The starting design was a 123-residue nanobody, modelled against a tRNA nuclease CdiA C-terminal domain-containing protein from Bacillota.

Target sequence, possibly a single domain of that protein: MTGSLEGLTAAEKTVINDLTTVGKNVEIIPKTTATKTPDFLVNGVKTELKSLENPNLNTAITRIQKGFKQGAEVVIIDARQAGLTAEQASQVLTRASGTYEGKLLPGKVEIWTVEGIIKG

Starting nanobody: EVQLVESGGGVVQPGGSLRLSCAASGFTIKFVYMYWYRQAAGIERELIASINVAGGTKYVDSVKGRFTISRDNSENTMYLQMNSLRAEDTGLYYCASDNPYSPTWWDEDDYYWGQGTLVTVSS

This is the structural model for those sequences.
């Protein structure tokens, strides 16, 4: 892990810690005046890290779409605290994919649930 | 125990067709990407087709228009319909899936893998 944890939310730190625990290299690119949120590189791949507080499917879909619009190649949604089920996460991925041509997401999505990681 | 078992390989003449199956057990395929890879002798295995959770598909150029990946979530099985087969399609065909228990992406070392089924295209 490189960069500073200063200014990151507790939820962001939790995801970063879990990624580093499984051997991923996380680089934190600090905010600039042109960007209001930090960028993350996970094994060199631009990654959006988001956490859900509530099991709101539309919120998760919007975050996936925004992450790809902002240039992320991977979007991670940590939904473990929100209580999102694997079936609900699958519905998020299906609905989000349906908003893109050919039902193809522009990159990879992981929705982390207590039941497992649902990968789109 | 997680298993992926390919079947449907065989010997076929150029221009012929085969349908491969990949039966999954120990997890449900509906929550993950599924993949077909092939490996010709002396070459690293290559990704040739993928299907996502929503049914979206991708193909490498060499198989586009000839091969169709599909899945049947109710049977927990993925398929590869191979038409207009050529000698260069000869090889071992592997099915693979994402691992729903590991935070990985595009990492073949972490996929679940089948044992492979042999396809031979010869006249």

No binder described here was made or tested, and all structures and binding effects are predictions. Numbering runs sequentially along each chain and follows no antibody scheme.

The nanobody's CDR3 lay along the target's strands, hydrogen bonding to target E110, I117 and K119. From that loop, P103 reached target L19, V22, W112 and I117, while W105 covered a patch that included target V42, V74 and I76. In CDR1, F31 rested against the target helix carrying A86, E87 and S90. In CDR2, N52 hydrogen bonded to the backbone of target K103, in a loop.

Round 1 made the CDR3 change P100M, and predicted affinity was far higher. The proline had offered a backbone hydrogen bond with target I117. Methionine kept it and also laid its side chain against target G116 and I118, suggesting that a flexible, nonpolar chain could cover strand surface beyond proline's reach. This variant became the parent sequence.

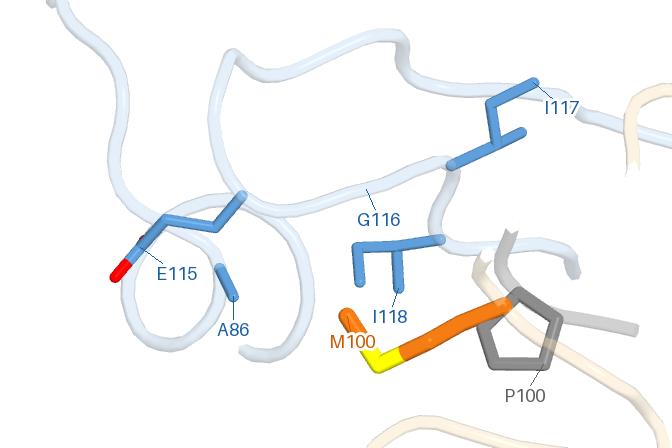
P100M beside target G116, I117 and I118, with the old side chain in gray, the new one in orange and target residues in blue. These views use one predicted model apiece and draw its polar contacts as dashes; a bond that most other predictions lack is treated as absent in the text.

In round 2, N52E in CDR2 ranked lower than the parent sequence. The asparagine's hydrogen bond to the backbone of target K103 disappeared, and glutamate only grazed target L104. Glutamate is longer, is charged and lacks the amide's hydrogen bond donor, any of which could have spoiled the fit to this loop.

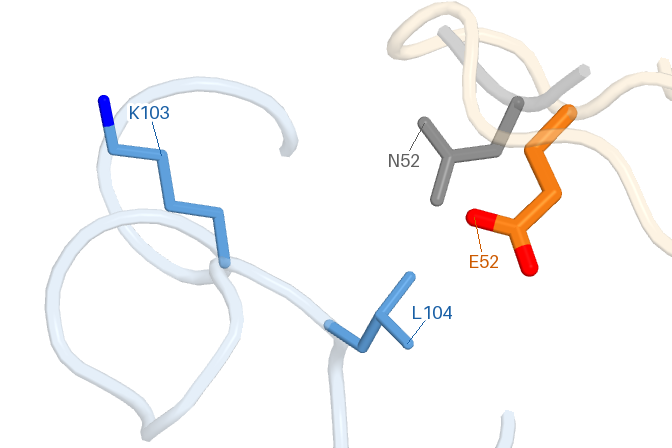
N52E with target K103 and L104.

Round 3 combined N52S/M100R and came out behind in the prediction. Serine also failed to bond to target K103, perhaps because it was too short. Arginine kept the backbone bond with target I117 and added one to the backbone of target E115, but gave up methionine's packing against G116 and I118. Either change could have been responsible, and neither was kept.

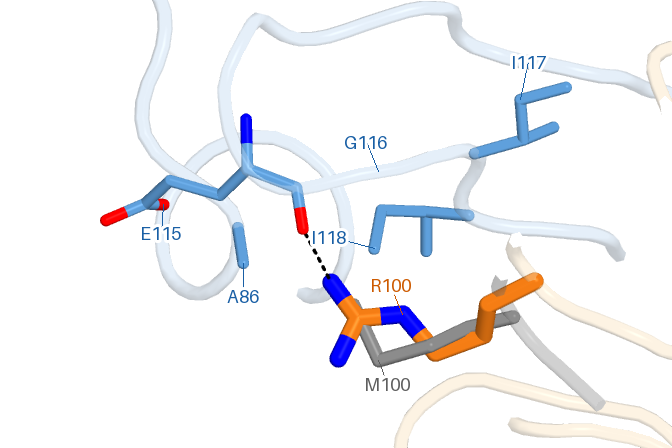
M100R near target E115, G116, I117 and I118.

G56L/W105Y, in round 4, lowered predicted affinity. In CDR2, leucine made contact with target L104, which glycine had only brushed, but binder N52 lost its bond to target K103. In CDR3, tryptophan had touched target K24, V42, V74 and I76, whereas tyrosine held only V74. These losses plausibly outweighed the new contacts, although the two changes could not be judged separately.

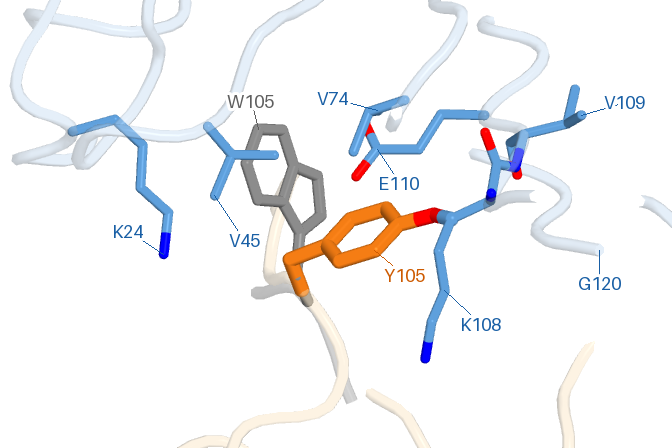
W105Y among target K24, V45, V74 and E110.

Round 5 introduced Y101F/P103L in CDR3, and the ranking was essentially unchanged. Phenylalanine settled against target G116, which tyrosine had scarcely reached. Leucine kept proline's contact with target V22 and added W112 and I117, but the backbone bond to target K24 was lost, as was the contact of binder M100 with target I118. Gains and losses may have cancelled, and the parent sequence was retained.

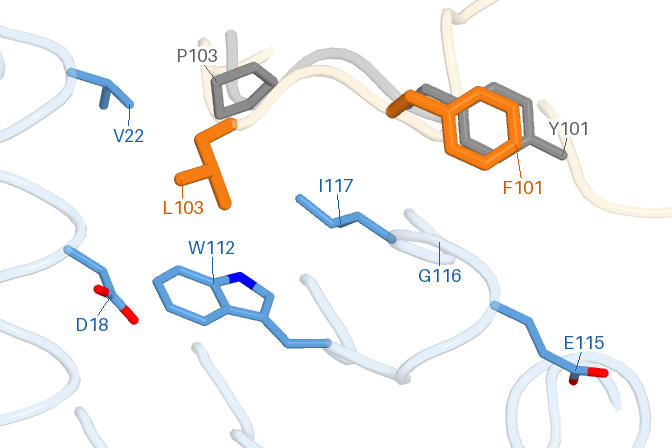
Y101F/P103L with target V22, W112, G116 and I117.

With G56K/Y101D, round 6 ranked far lower. Both original residues had been at the margin, G56 beside the target's G102 to L104 loop and Y101 beside target E115 and G116. The variant could not be placed reliably, so no contacts explain the result. One possibility is repulsion, since lysine was introduced near target K103 and aspartate near target E115.

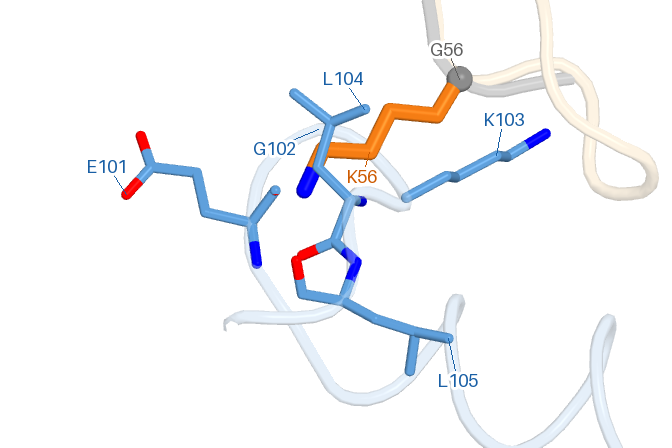
G56K near target G102, K103 and L104, with the variant laid onto the earlier design's pose.

Round 7 tested W105L alone, and it came out ahead in the prediction. Leucine kept tryptophan's contacts with target K24, V42 and I76, let go of V74, and gained both packing and a backbone hydrogen bond with target E110. Elsewhere, binder D98 formed a salt bridge with target K108, and binder F31 recovered a backbone bond with target K119. A smaller aliphatic side chain may have let CDR3 sit closer to the strands while still covering the nonpolar patch. W105L joined P100M in the parent sequence.

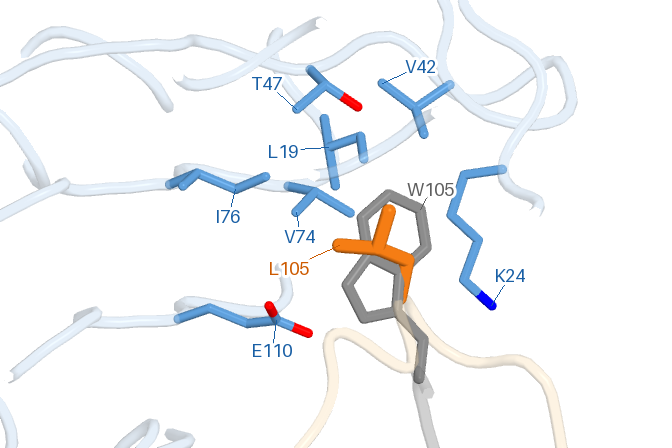
W105L among target K24, V42, V74, I76 and E110.

Predicted affinity was far lower for V32E/W106D in round 8. In CDR1, valine had leaned on target K119, while glutamate found no lasting partner. In CDR3, aspartate made a salt bridge with target K108 in place of tryptophan's packing against G107 and K108. Charged groups are costly to remove from water, so the ion pair was probably poor compensation for the nonpolar contact lost at both sites.

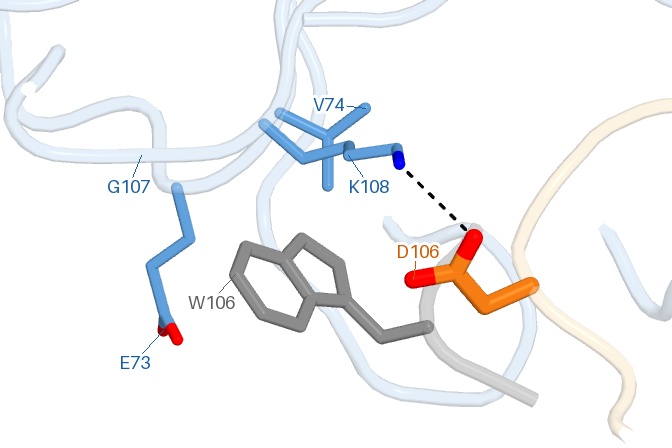
W106D beside target V74, G107 and K108.

Round 9, Y101A/P103L, ranked lower. Alanine made no consistent contact, though tyrosine had only skimmed target E115. Leucine exchanged proline's contact with target L19 for one with D18, and binder D98 lost its salt bridges to target K108 and K119. This round alone could not show which change was to blame.

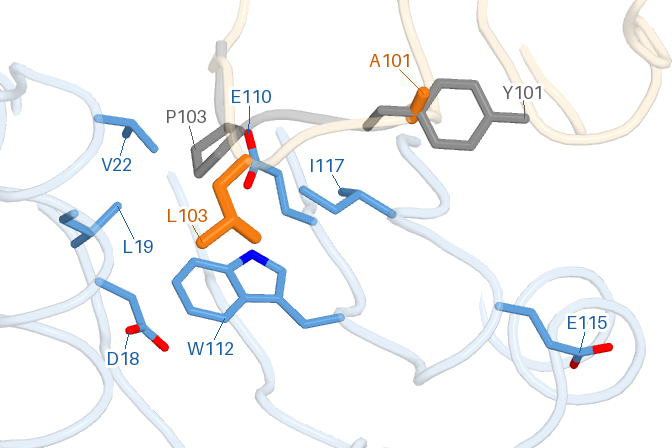
Y101A/P103L with target D18, L19, V22, W112 and E115.

In round 10, P103L by itself came out behind in the prediction. Leucine still touched target V22, W112 and I117, but no longer L19, and the salt bridges of binder D98 again disappeared. Y101A was therefore not needed for these losses. Proline's ring restrains the backbone, and it may have held this version of CDR3 in a shape that supported contacts several residues away.

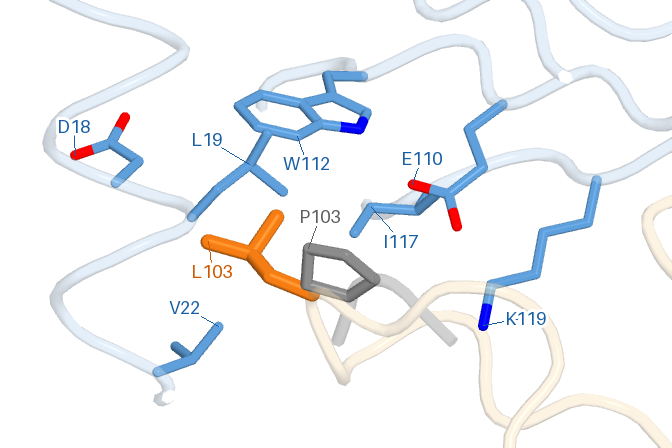
P103L facing target L19, V22, W112 and I117.

Round 11 paired M100W/L105K, which ranked far lower. Methionine had bonded through its backbone to target I117, and leucine had covered target V42 and I76, but the variant had no dependable placement to compare with these. Lysine would bring a charge to a largely nonpolar patch, and tryptophan might crowd the strand. Both explanations remain conjecture.

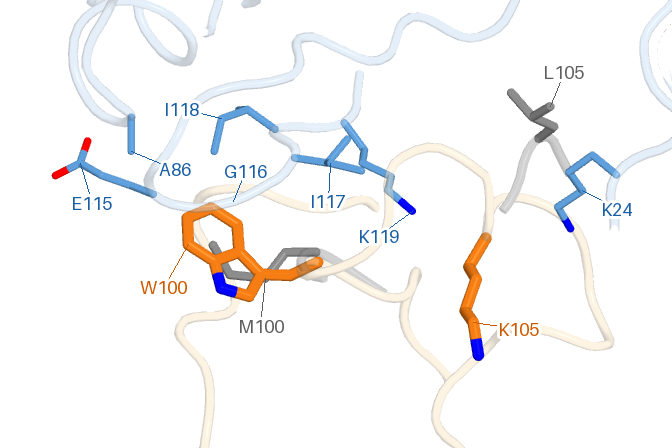
M100W/L105K near target K24, G116, I117 and I118, with the variant laid onto the earlier design's pose.

For F31Y/L105I in round 12, predicted affinity was higher. In CDR1, tyrosine preserved phenylalanine's contacts with target A86, S90 and I118 and added a hydrogen bond to target E87, as its hydroxyl would allow. Isoleucine kept the backbone bond to target E110, while its packing shifted from K24 and E110 to V45 and V74, alongside V42 and I76. Each change looked better matched to its surroundings, but neither was tested alone. Both entered the parent sequence.

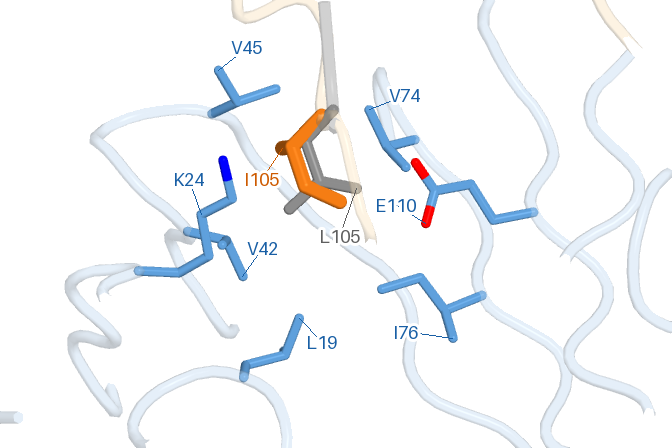
L105I among target V42, V45, V74, I76 and E110.

Round 13 made A54E/T104E and came out far behind in the prediction. A54 in CDR2 had lightly touched target T94, S97 and K103, while T104 in CDR3 had hydrogen bonded to target K108, E110 and K119. No trustworthy arrangement emerged for the variant, leaving the cause uncertain. A longer, acidic side chain next to target E110 could have disrupted the threonine's compact network.

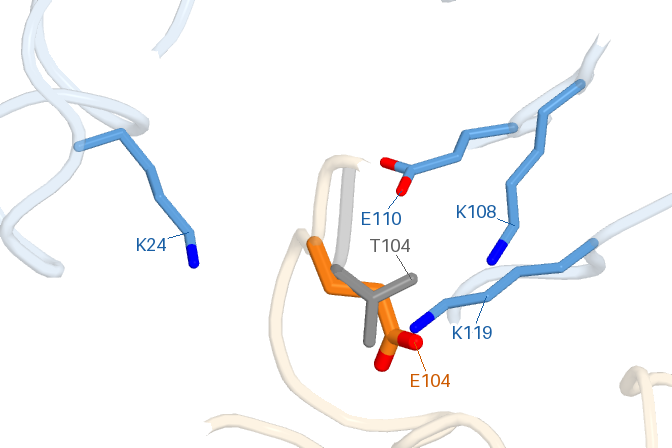
T104E with target K24, K108, E110 and K119.

Round 14 applied P103L to the updated parent sequence, and it ranked far lower. Leucine again traded target L19 for D18. Binder Y31 lost its backbone bond with target K119, and binder Y35 and D98 lost their polar links to target K108. Such distant losses fitted a role for proline in shaping the loop. The neutral result in round 5 may have reflected the different parent sequence or the accompanying Y101F.

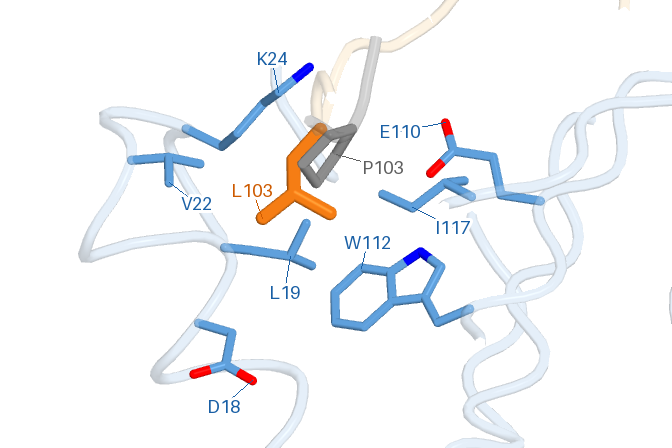
P103L beside target D18, L19, V22, W112 and I117.

The CDR2 change V53W, in round 15, gave much lower predicted affinity. Tryptophan retained valine's contacts with target L93 and G120 and added S90 and K119. However, hydrogen bonds were lost from binder Y31 to target K119, from binder Y35 to target K108, and from binder N52 to target K103. The bulky ring apparently gained its contacts by displacing neighbouring parts of the interface.

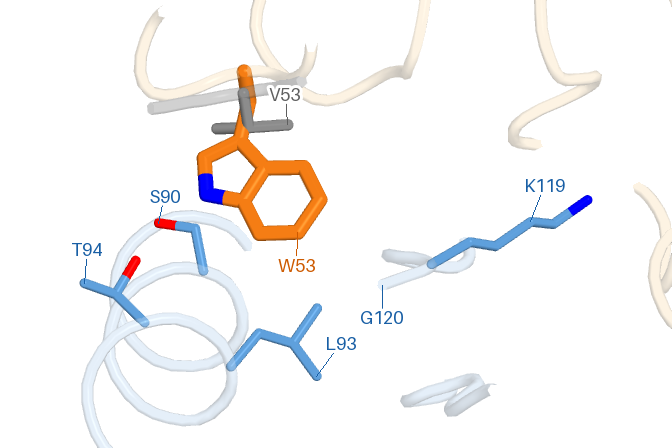
V53W with target S90, L93, K119 and G120, with the old binder laid onto the new pose.

In round 16, V32S/Y33V in CDR1 ranked higher. Serine gave up the contact that binder V32 had made with target K119. The new V33 still touched target G120, but lacked tyrosine's packing against K108 and its hydrogen bonds to K119 and G120. These local losses do not explain the improvement. Smaller CDR1 side chains may have let CDR3 settle, since binder M100 regained target I118 and binder W106 reached target V74. Both changes were kept.

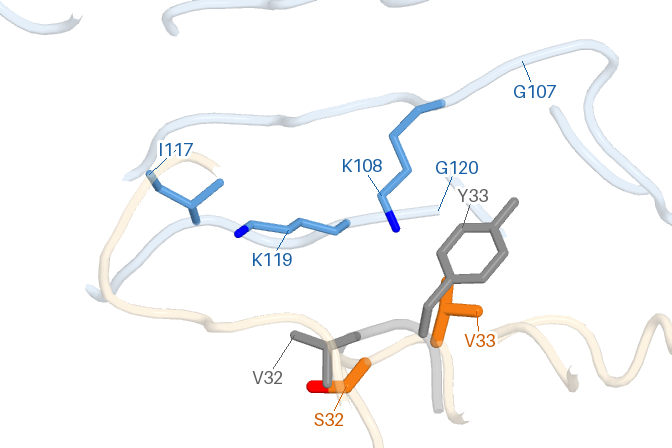
V32S/Y33V near target K108, K119 and G120.

The best design overall carried F31Y/V32S/Y33V/P100M/W105I. Its predicted affinity was far higher than that of the starting nanobody, and its interface was modelled with confidence.

Final nanobody: EVQLVESGGGVVQPGGSLRLSCAASGFTIKYSVMYWYRQAAGIERELIASINVAGGTKYVDSVKGRFTISRDNSENTMYLQMNSLRAEDTGLYYCASDNMYSPTIWDEDDYYWGQGTLVTVSS

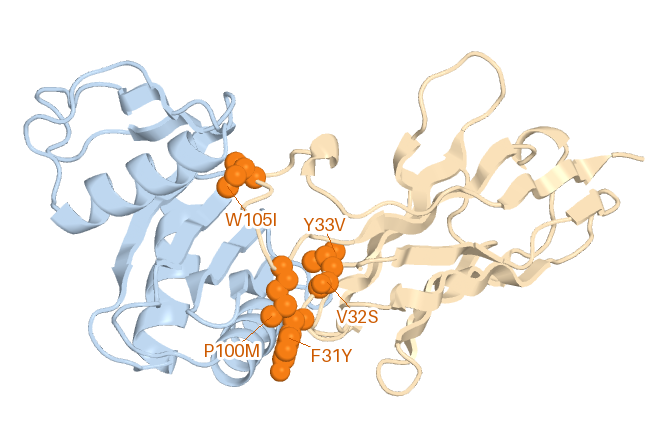
The final complex, with the target in pale blue, the binder in pale orange and side chains that differ from the start as orange spheres.

Against this target, the predictions favored a CDR3 hydrogen bonded along target E110, I117 and K119, with nonpolar side chains of moderate size. The clearest single gains came from methionine at binder position 100, against target G116 and I118, and from leucine at 105. Isoleucine at 105 improved the ranking further when paired with tyrosine at 31, which bonded to target E87, although the isoleucine's packing was no longer evident in the final model. Smaller residues at binder positions 32 and 33 were favored as a pair.

The predictions also favored keeping proline at binder position 103, asparagine at 52 and a compact valine at 53. The case for binder T104 and W106 rested on paired changes and was less direct. They disfavored tryptophan at 53 and new charges on the binding face: every variant that introduced one ranked lower, though most carried two changes. An added contact or salt bridge was no guarantee of higher predicted affinity when the surrounding packing and hydrogen bonds were lost.